Designing a small binder for LolB

A tryptophan on a target strand is the landmark of this site, which spans strands, loops and a short helix. The target is the outer-membrane lipoprotein LolB from Thioalkalivibrio, and the binder is a 70-residue miniprotein. All structures and outcomes here are computed rather than measured, with each effect judged by comparing modelled interfaces.

Target sequence: MRSMVTVMRGARRAALVLTVLTLAACAARPPAPVVEDAPDAFEAHRALVQRLDPWSLTGRLALDADGQQWHTNVRWRQSGEAFDIRLFGPFGRDAGHVQGDEHGAMLRSSDGERFAADDVDRLVADVLGWRLPVSGMRYWVTGLPAPGTPYRPQYDDAGRLARLEQSGWTVEFQRYRNSPAPALPDRLDLTYDDIRLRVLVDQWNVTP

Starting binder: QKRPSTVYRVDDGEGGGSLDDILARLRAANALDSDADFSDDDDEFTFRRFRRSSAATKVLRDAFFGRRRR

The two are predicted to dock like this:
Amino acid sequence: MRSMVTVMRGARRAALVLTVLTLAACAARPPAPVVEDAPDAFEAHRALVQRLDPWSLTGRLALDADGQQWHTNVRWRQSGEAFDIRLFGPFGRDAGHVQGDEHGAMLRSSDGERFAADDVDRLVADVLGWRLPVSGMRYWVTGLPAPGTPYRPQYDDAGRLARLEQSGWTVEFQRYRNSPAPALPDRLDLTYDDIRLRVLVDQWNVTP
Amino acid sequence: QKRPSTVYRVDDGEGGGSLDDILARLRAANALDSDADFSDDDDEFTFRRFRRSSAATKVLRDAFFGRRRR
């Protein structure tokens, strides 16, 4: 009688623990593998987007960090590895400017102070105090993962990125401008810990 | 894992330096693997190592994002 009751108690506790572990495992299941087979539609899309060089965009950035919010207009020009990112204040006054290439970058404040480093992400982190994802954003704004770094993708029904985890960031591709082809994101939400960055693209320019 | 890069403050000499000149100096500094102040008797600009402080960070953020100070 005692061993039968003990076994039943043990099996019930084991079942409860297994049930809790099973529920936790299901809730913690990763949405996609780190190295995955991308849909054929995504690979076709990537091939089209990668031919867009040079490109530029105009839009708006909203940054929420440290209990404060910044809103700025942006103009971004990309040509191969070369980039030029300009921020404009509420009345079109010049604000921050980040420019560079694969060898390094320079940051200029609206007060005219200039800083340089061979890594744009380090440059921004040391000057502004946040690890903003400038090097990754060059790819993410076009709807692509950054090359050479592991990532976890989720694709929409058209085979385009809907969500991406890469370099500690979560990128939500909230909306695409579907015409003209290829489709390009026009709303992205990026999060890292308690840092939130929203990118709203008002215009893509991909003409030579 | 890559070495952490060094951030420099660029102090203008007469005329300042172009972006290409600044990038060329960064390549030269990296080739020398130097953490010291990179200063050249070039009359265009000098590099000084930048170290962040909490007070400077707030001012730089406000200036970079164009937030008005009143």
């Amino acid at each position: 009688m005692r061993s039968m009751v003990t076994v039943m108690r043990g099996a019930r506790r084991a079942a409860l623990v297994l049930t809790v572990l099973t529920l936790a495992a299901c809730a913690a299941r990763p949405p996609a593998p780190v190295v995955e087979d991308a849909p054929d539609a995504f690979e076709a899309h990537r091939a089209l987007v990668q031919r867009l060089d040079p490109w530029s965009l105009t839009g708006r950035l909203a940054l929420d960090a440290d209990g404060q919010q910044w809103h700025t207009n942006v103009r971004w020009r990309q040509s191969g590895e070369a980039f030029d990112i300009r921020l404009f204040g509420p009345f079109g006054r010049d604000a921050g400017h980040v420019q560079g290439d694969e060898h390094g970058a320079m940051l200029r404040s609206s007060d005219g102070e200039r800083f340089a480093a061979d890594d744009v992400d380090r440059l921004v982190a040391d000057v502004l105090g946040w690890r903003l994802p400038v090097s990754g954003m060059r790819y993410w704004v076009t709807g692509l993962p950054a090359p050479g770094t592991p990532y976890r993708p989720q694709y929409d029904d058209a085979g385009r990125l809907a969500r991406l985890e890469q370099s500690g960031w979560t990128v939500e591709f909230q909306r695409y401008r579907n015409s003209p082809a290829p489709a390009l994101p026009d709303r992205l939400d990026l999060t890292y810990d308690d840092i939130r960055l929203r990118v709203l693209v008002d215009q893509w320019n991909v003409t030579p | 894992q890559k070495r952490p890069s060094t951030v420099y403050r660029v102090d203008d000499g007469e005329g300042g330096g172009s972006l290409d000149d600044i990038l060329a100096r960064l390549r030269a500094a990296n080739a020398l693997d130097s953490d010291a102040d990179f200063s050249d008797d070039d009359d265009e600009f000098t590099f000084r190592r930048f170290r962040r402080s909490s007070a400077a960070t707030k001012v730089l953020r406000d200036a970079f994002f164009g937030r008005r100070r009143r």

Every mutation is in the binder. Each design is built on the running best, initially the starting binder, and compared with it.

1. What do S5L and L60F do? The predicted binding is essentially unchanged, and neither is kept. Binder position 5 loses its hydrogen bond to the target's Asp118 but still touches Arg122. The larger Phe60 stays against the target's Phe115 and Val127 and also reaches Leu107, Ser109 and Leu128, without net benefit.

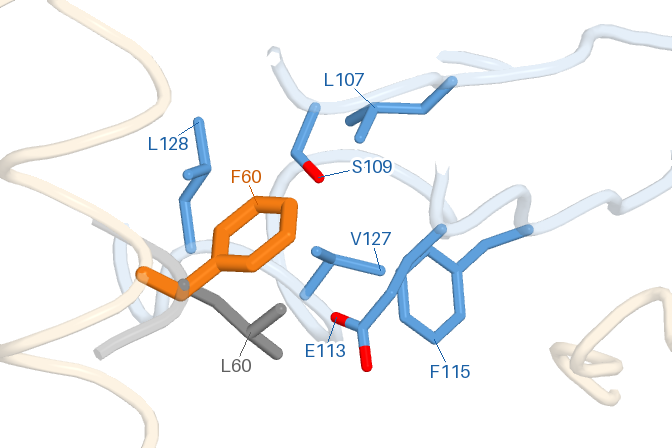
L60F near the target's Leu107, Phe115 and Val127, with the old side chain gray, the new one orange and target residues blue. In every panel, a dashed line is a polar contact in that particular model; the text counts only contacts that most of the models share.

2. How does the binder take Y8W and A63N? The result is a large predicted loss, with no reliable placement on the target. In the running best, binder Tyr8 pairs backbones with the target's Ala116, and the backbone of binder Ala63 bonds to the target's Ser110. Bulkier side chains might disturb either contact.

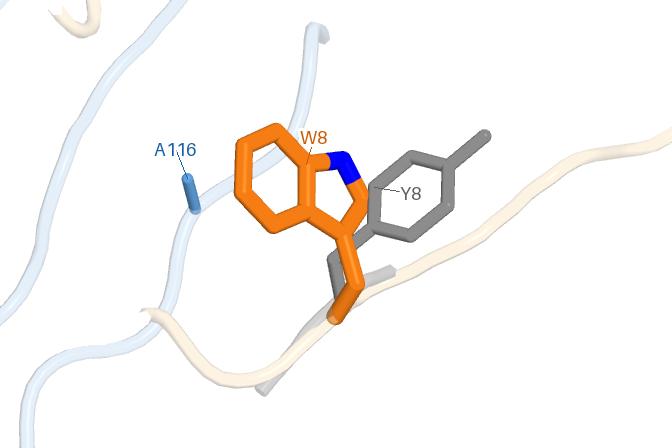
Y8W beside the target's Ala116.

3. What follows from L19H and R27T? By the model, this design is far less likely to bind, and its position is uncertain. In the binder's first helix, Leu19 normally rests on the target's Gln99 and Met106, and Arg27 on its His103. Which replacement does the harm is unresolved.

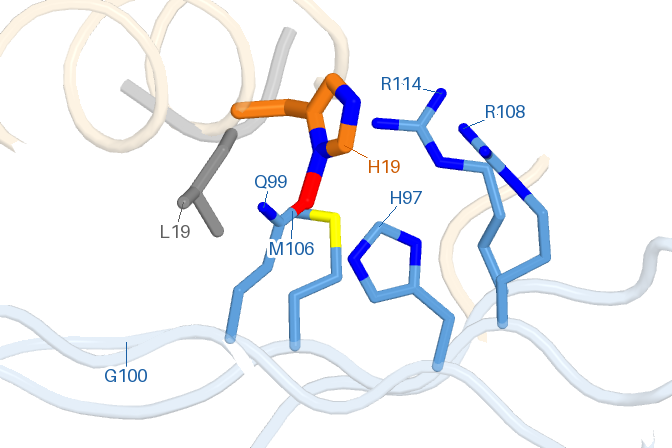
L19H near the target's Gln99, Met106 and Arg114.

4. What about G17A with L19D? They bring a predicted gain and form the new running best. Binder Ala17 keeps the backbone hydrogen bond to the target's Arg114. Binder Asp19 still touches the target's Met106, but now hydrogen-bonds to Gln99 and forms salt bridges with Arg108 and Arg114. A negative charge plausibly suits these arginines better than leucine does, although Ala17 may contribute.

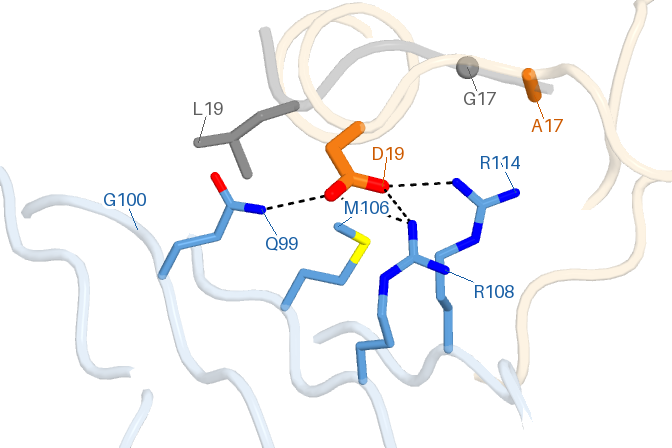
L19D and G17A with the target's Gln99, Met106, Arg108 and Arg114.

5. Where do V7A and D62F lead? To a large predicted loss, with no dependable binding arrangement. Binder Val7 lies against Arg122, Leu123 and Asp126 on the target helix, and alanine would cover less of that surface. Phenylalanine also cannot make binder Asp62's side-chain kind of hydrogen bond, so the link to the target's Trp70 may go too.

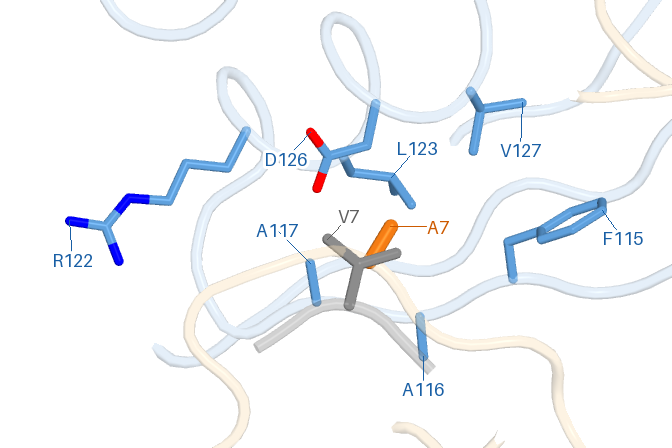
V7A near the target's Arg122, Leu123 and Asp126.

6. How do D19Q and F64M fare? The model makes binding much less likely. Binder Gln19 retains the hydrogen bond to the target's Gln99 but, being neutral, loses the salt bridges. Binder Met64 still touches the target's Leu107 and Leu128, but gives up Phe64's backbone pairing with Gly96 and its packing on Leu87, His97 and Val98. Either change could account for the drop.

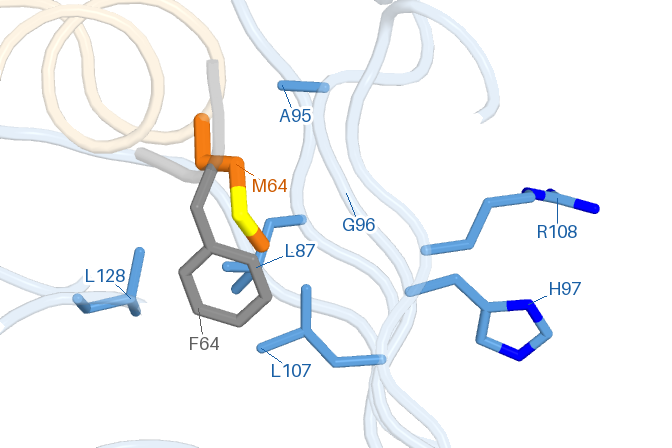
F64M among the target's Leu87, Gly96, Leu107 and Leu128.

7. What comes of S5E and F65I? Predicted binding holds level, so the running best stays. Binder Glu5 trades the hydrogen bond with the target's Asp118 for a salt bridge with Arg122. Binder Ile65 leaves the target's Leu63, Leu87 and Leu128, adds Thr72, and remains against Trp70 and Trp130. An aromatic ring seems dispensable here, unless the new salt bridge masks a cost.

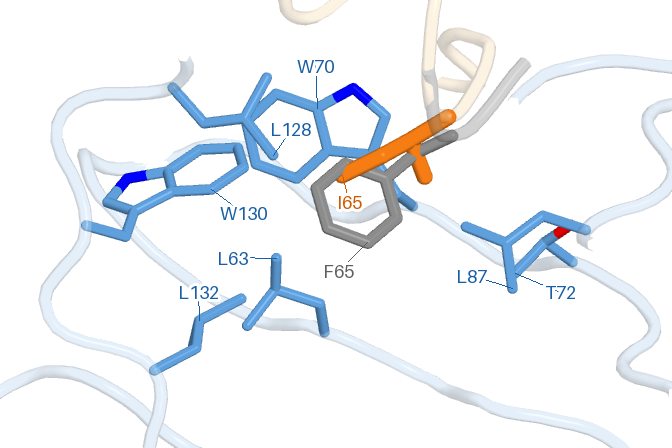
F65I with the target's Trp70, Thr72 and Trp130.

8. And V10I with F65S? This pair gives a predicted loss. Binder Ile10 packs and pairs backbones with the target's Arg114 just as valine does. Small, polar Ser65, however, makes no lasting contact, abandoning the hydrophobic patch around the target's Trp70 and Trp130. That is the likelier cause.

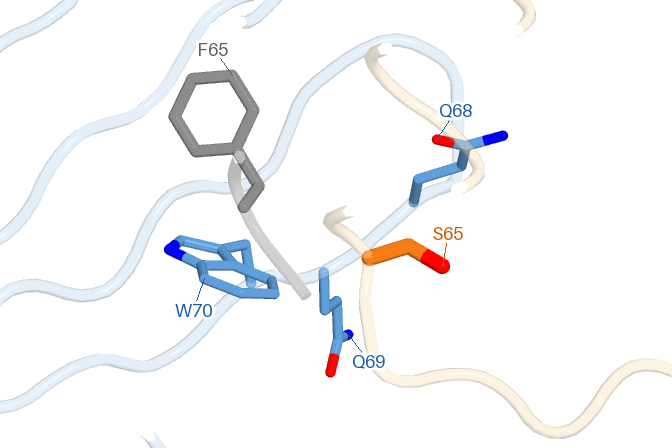
F65S near the target's Gln68, Gln69 and Trp70, with the old binder laid onto the new pose.

9. What happens with Y8L, S18L and F65Y? The design is far less likely to bind, by the model, which cannot place it with confidence. The mutations affect the binder strand that pairs with the target's Ala116, a loop residue that only grazes its Arg114, and the side chain between its tryptophans. Tyrosine's hydroxyl may suit that greasy patch poorly, but nothing isolates it.

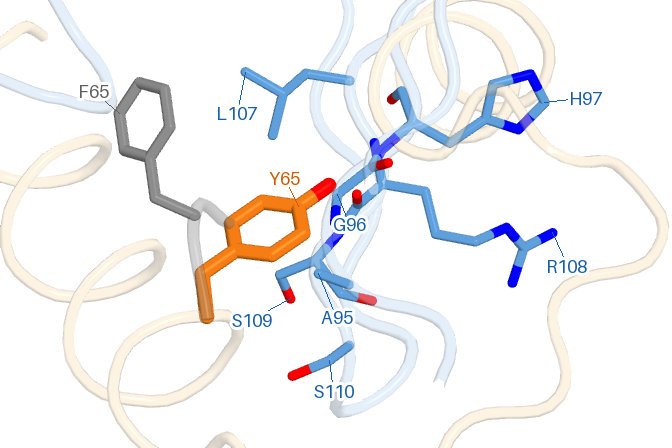
F65Y laid onto the earlier design's pose, with the target's Gly96, His97 and Leu107.

10. What is the effect of F64V, F65L and R68P? A predicted gain, and all three are carried forward. Binder Val64 preserves the backbone pairing with the target's Gly96, which Met64 lacks, and packs on Leu107, Ser109 and Leu128. Binder Leu65 holds on to the target's Trp70 and Trp130, while binder Pro68 lies on its Gln68 and Trp70, losing arginine's hydrogen bond. The thinner contacts do not explain the gain; proline may help by stiffening the loop.

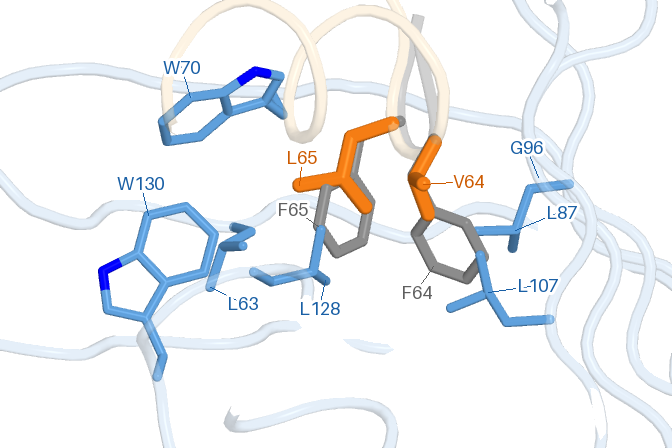
F64V and F65L among the target's Trp70, Gly96, Leu107 and Trp130.

11. How does the model treat S5Y and G66K? It predicts a large loss. Binder Tyr5 packs on the target's Asp119 and Arg122 but drops the hydrogen bond to Asp118. Binder Lys66 scarcely reaches the target's Trp70, to which glycine's backbone bonds, and binder Arg61 loses its salt bridge with the target's Asp66. Since position 5 tolerates other replacements, G66K is the stronger suspect.

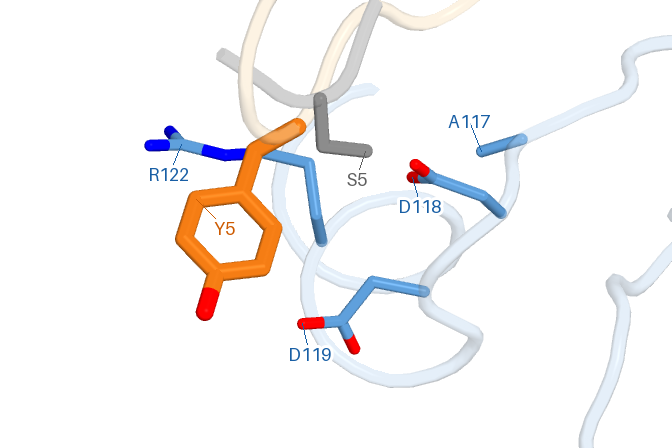
S5Y near the target's Asp118, Asp119 and Arg122.

12. What do T57H and V59R change? Binding becomes more likely, by the model, and this is the new running best. In the binder's second helix, Thr57 only brushes the target's Leu128, and Val59 has no stable partner. Now His57 hydrogen-bonds to the backbone of the target's Asp126 and packs on Leu128 and Gly129, while Arg59 forms a salt bridge with its Glu113. Binder Arg52 also gains a salt bridge with Asp126. Longer polar side chains appear to put idle positions to use.

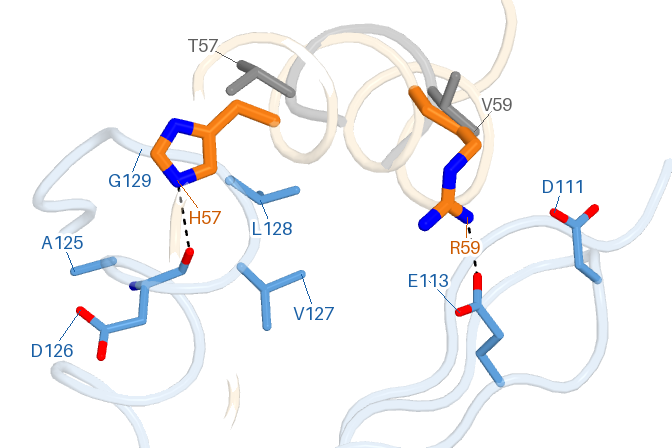
T57H and V59R with the target's Glu113, Asp126, Leu128 and Gly129.

13. What about S5G and L26I? They yield a predicted gain, and both are kept. Binder Gly5 nearly lets go of the target's Asp118 and Arg122. Binder Ile26 keeps leucine's packing on the target's Ala116 and Ala117 and adds Gly104, while binder Phe47 also meets Ala116. The branched side chain may fit these small residues better, though the credit cannot be divided.

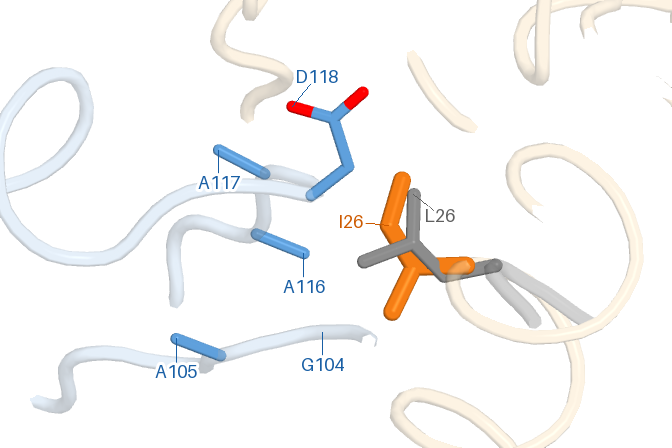
L26I against the target's Gly104, Ala116 and Ala117.

14. Where do D62Y and R69L leave the design? About where it was, by the model, and neither is adopted. Binder Tyr62 loses the hydrogen bond to the target's Trp70, which therefore looks optional. This casts suspicion on V7A in design 5. Like arginine, binder Leu69 pairs backbones with the target's Gln69 and packs on His71, so charge seems unimportant here.

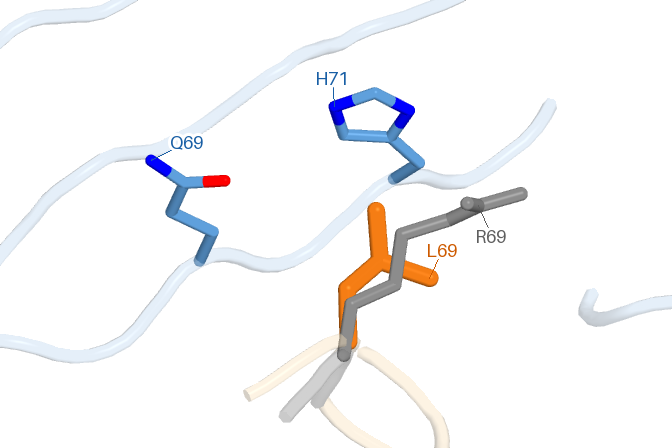
R69L beside the target's Gln69 and His71.

15. How do N30L and R52A turn out? The predicted loss is large, and no convincing complex emerges. In the running best, binder Asn30 hydrogen-bonds to the backbone of the target's His103, and binder Arg52 forms a salt bridge with its Asp126. Nonpolar side chains can do neither job, and either absence could matter.

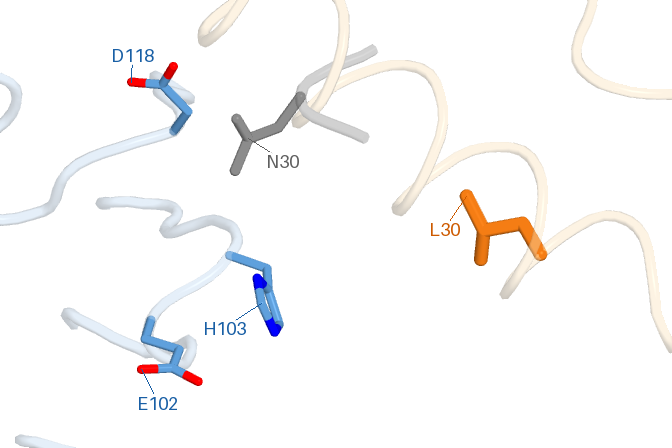
N30L laid onto the earlier design's pose, near the target's Glu102, His103 and Asp118.

16. What results from A63R and G66E? By the model, binding is far less likely, and the binder has no trustworthy placement. Binder Ala63 and Gly66 use their backbones to bond with the target's Ser110 and Trp70, respectively. Long, charged side chains may crowd these close approaches. Every design that enlarges either residue fares badly, though always alongside another mutation.

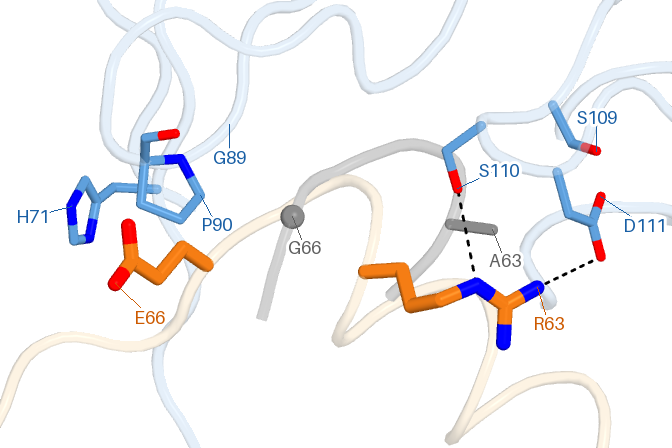
A63R and G66E near the target's His71, Pro90 and Ser110.

The overall best is design 13, which carries S5G, G17A, L19D, L26I, T57H, V59R, F64V, F65L and R68P. Its modelled interface is confident, and it is predicted to be far more likely to bind than the starting binder.

Final binder: QKRPGTVYRVDDGEGGASDDDILARIRAANALDSDADFSDDDDEFTFRRFRRSSAAHKRLRDAVLGRPRR

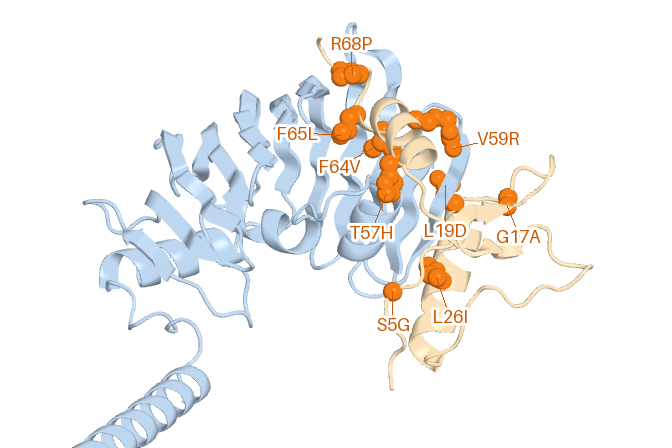
The final complex, with the target pale blue, the binder pale orange and side chains that differ from the start as orange spheres.

What does this target want? The predictions favor backbone pairing, from binder positions 8 and 10 to the target's Ala116 and Arg114, and from 64 and 69 to its Gly96 and Gln69. They favor moderately sized hydrophobic side chains: Val7 on the target helix, Ile26 on its alanines, Val64 by its Leu107 and Leu128, and Leu65 against its Trp70 and Trp130. Around these, they favor complementary charges, with binder Asp19 facing the target's Arg114, Arg59 its Glu113, Arg52 its Asp126 and Arg61 its Asp66, plus hydrogen bonds from binder Asn30 and His57.

They disfavor enlarging binder Ala63 or Gly66, replacing Tyr8, putting a polar residue at 65, or stripping away the polar partners. Because the mutations come in groups, these preferences for single positions remain inferences.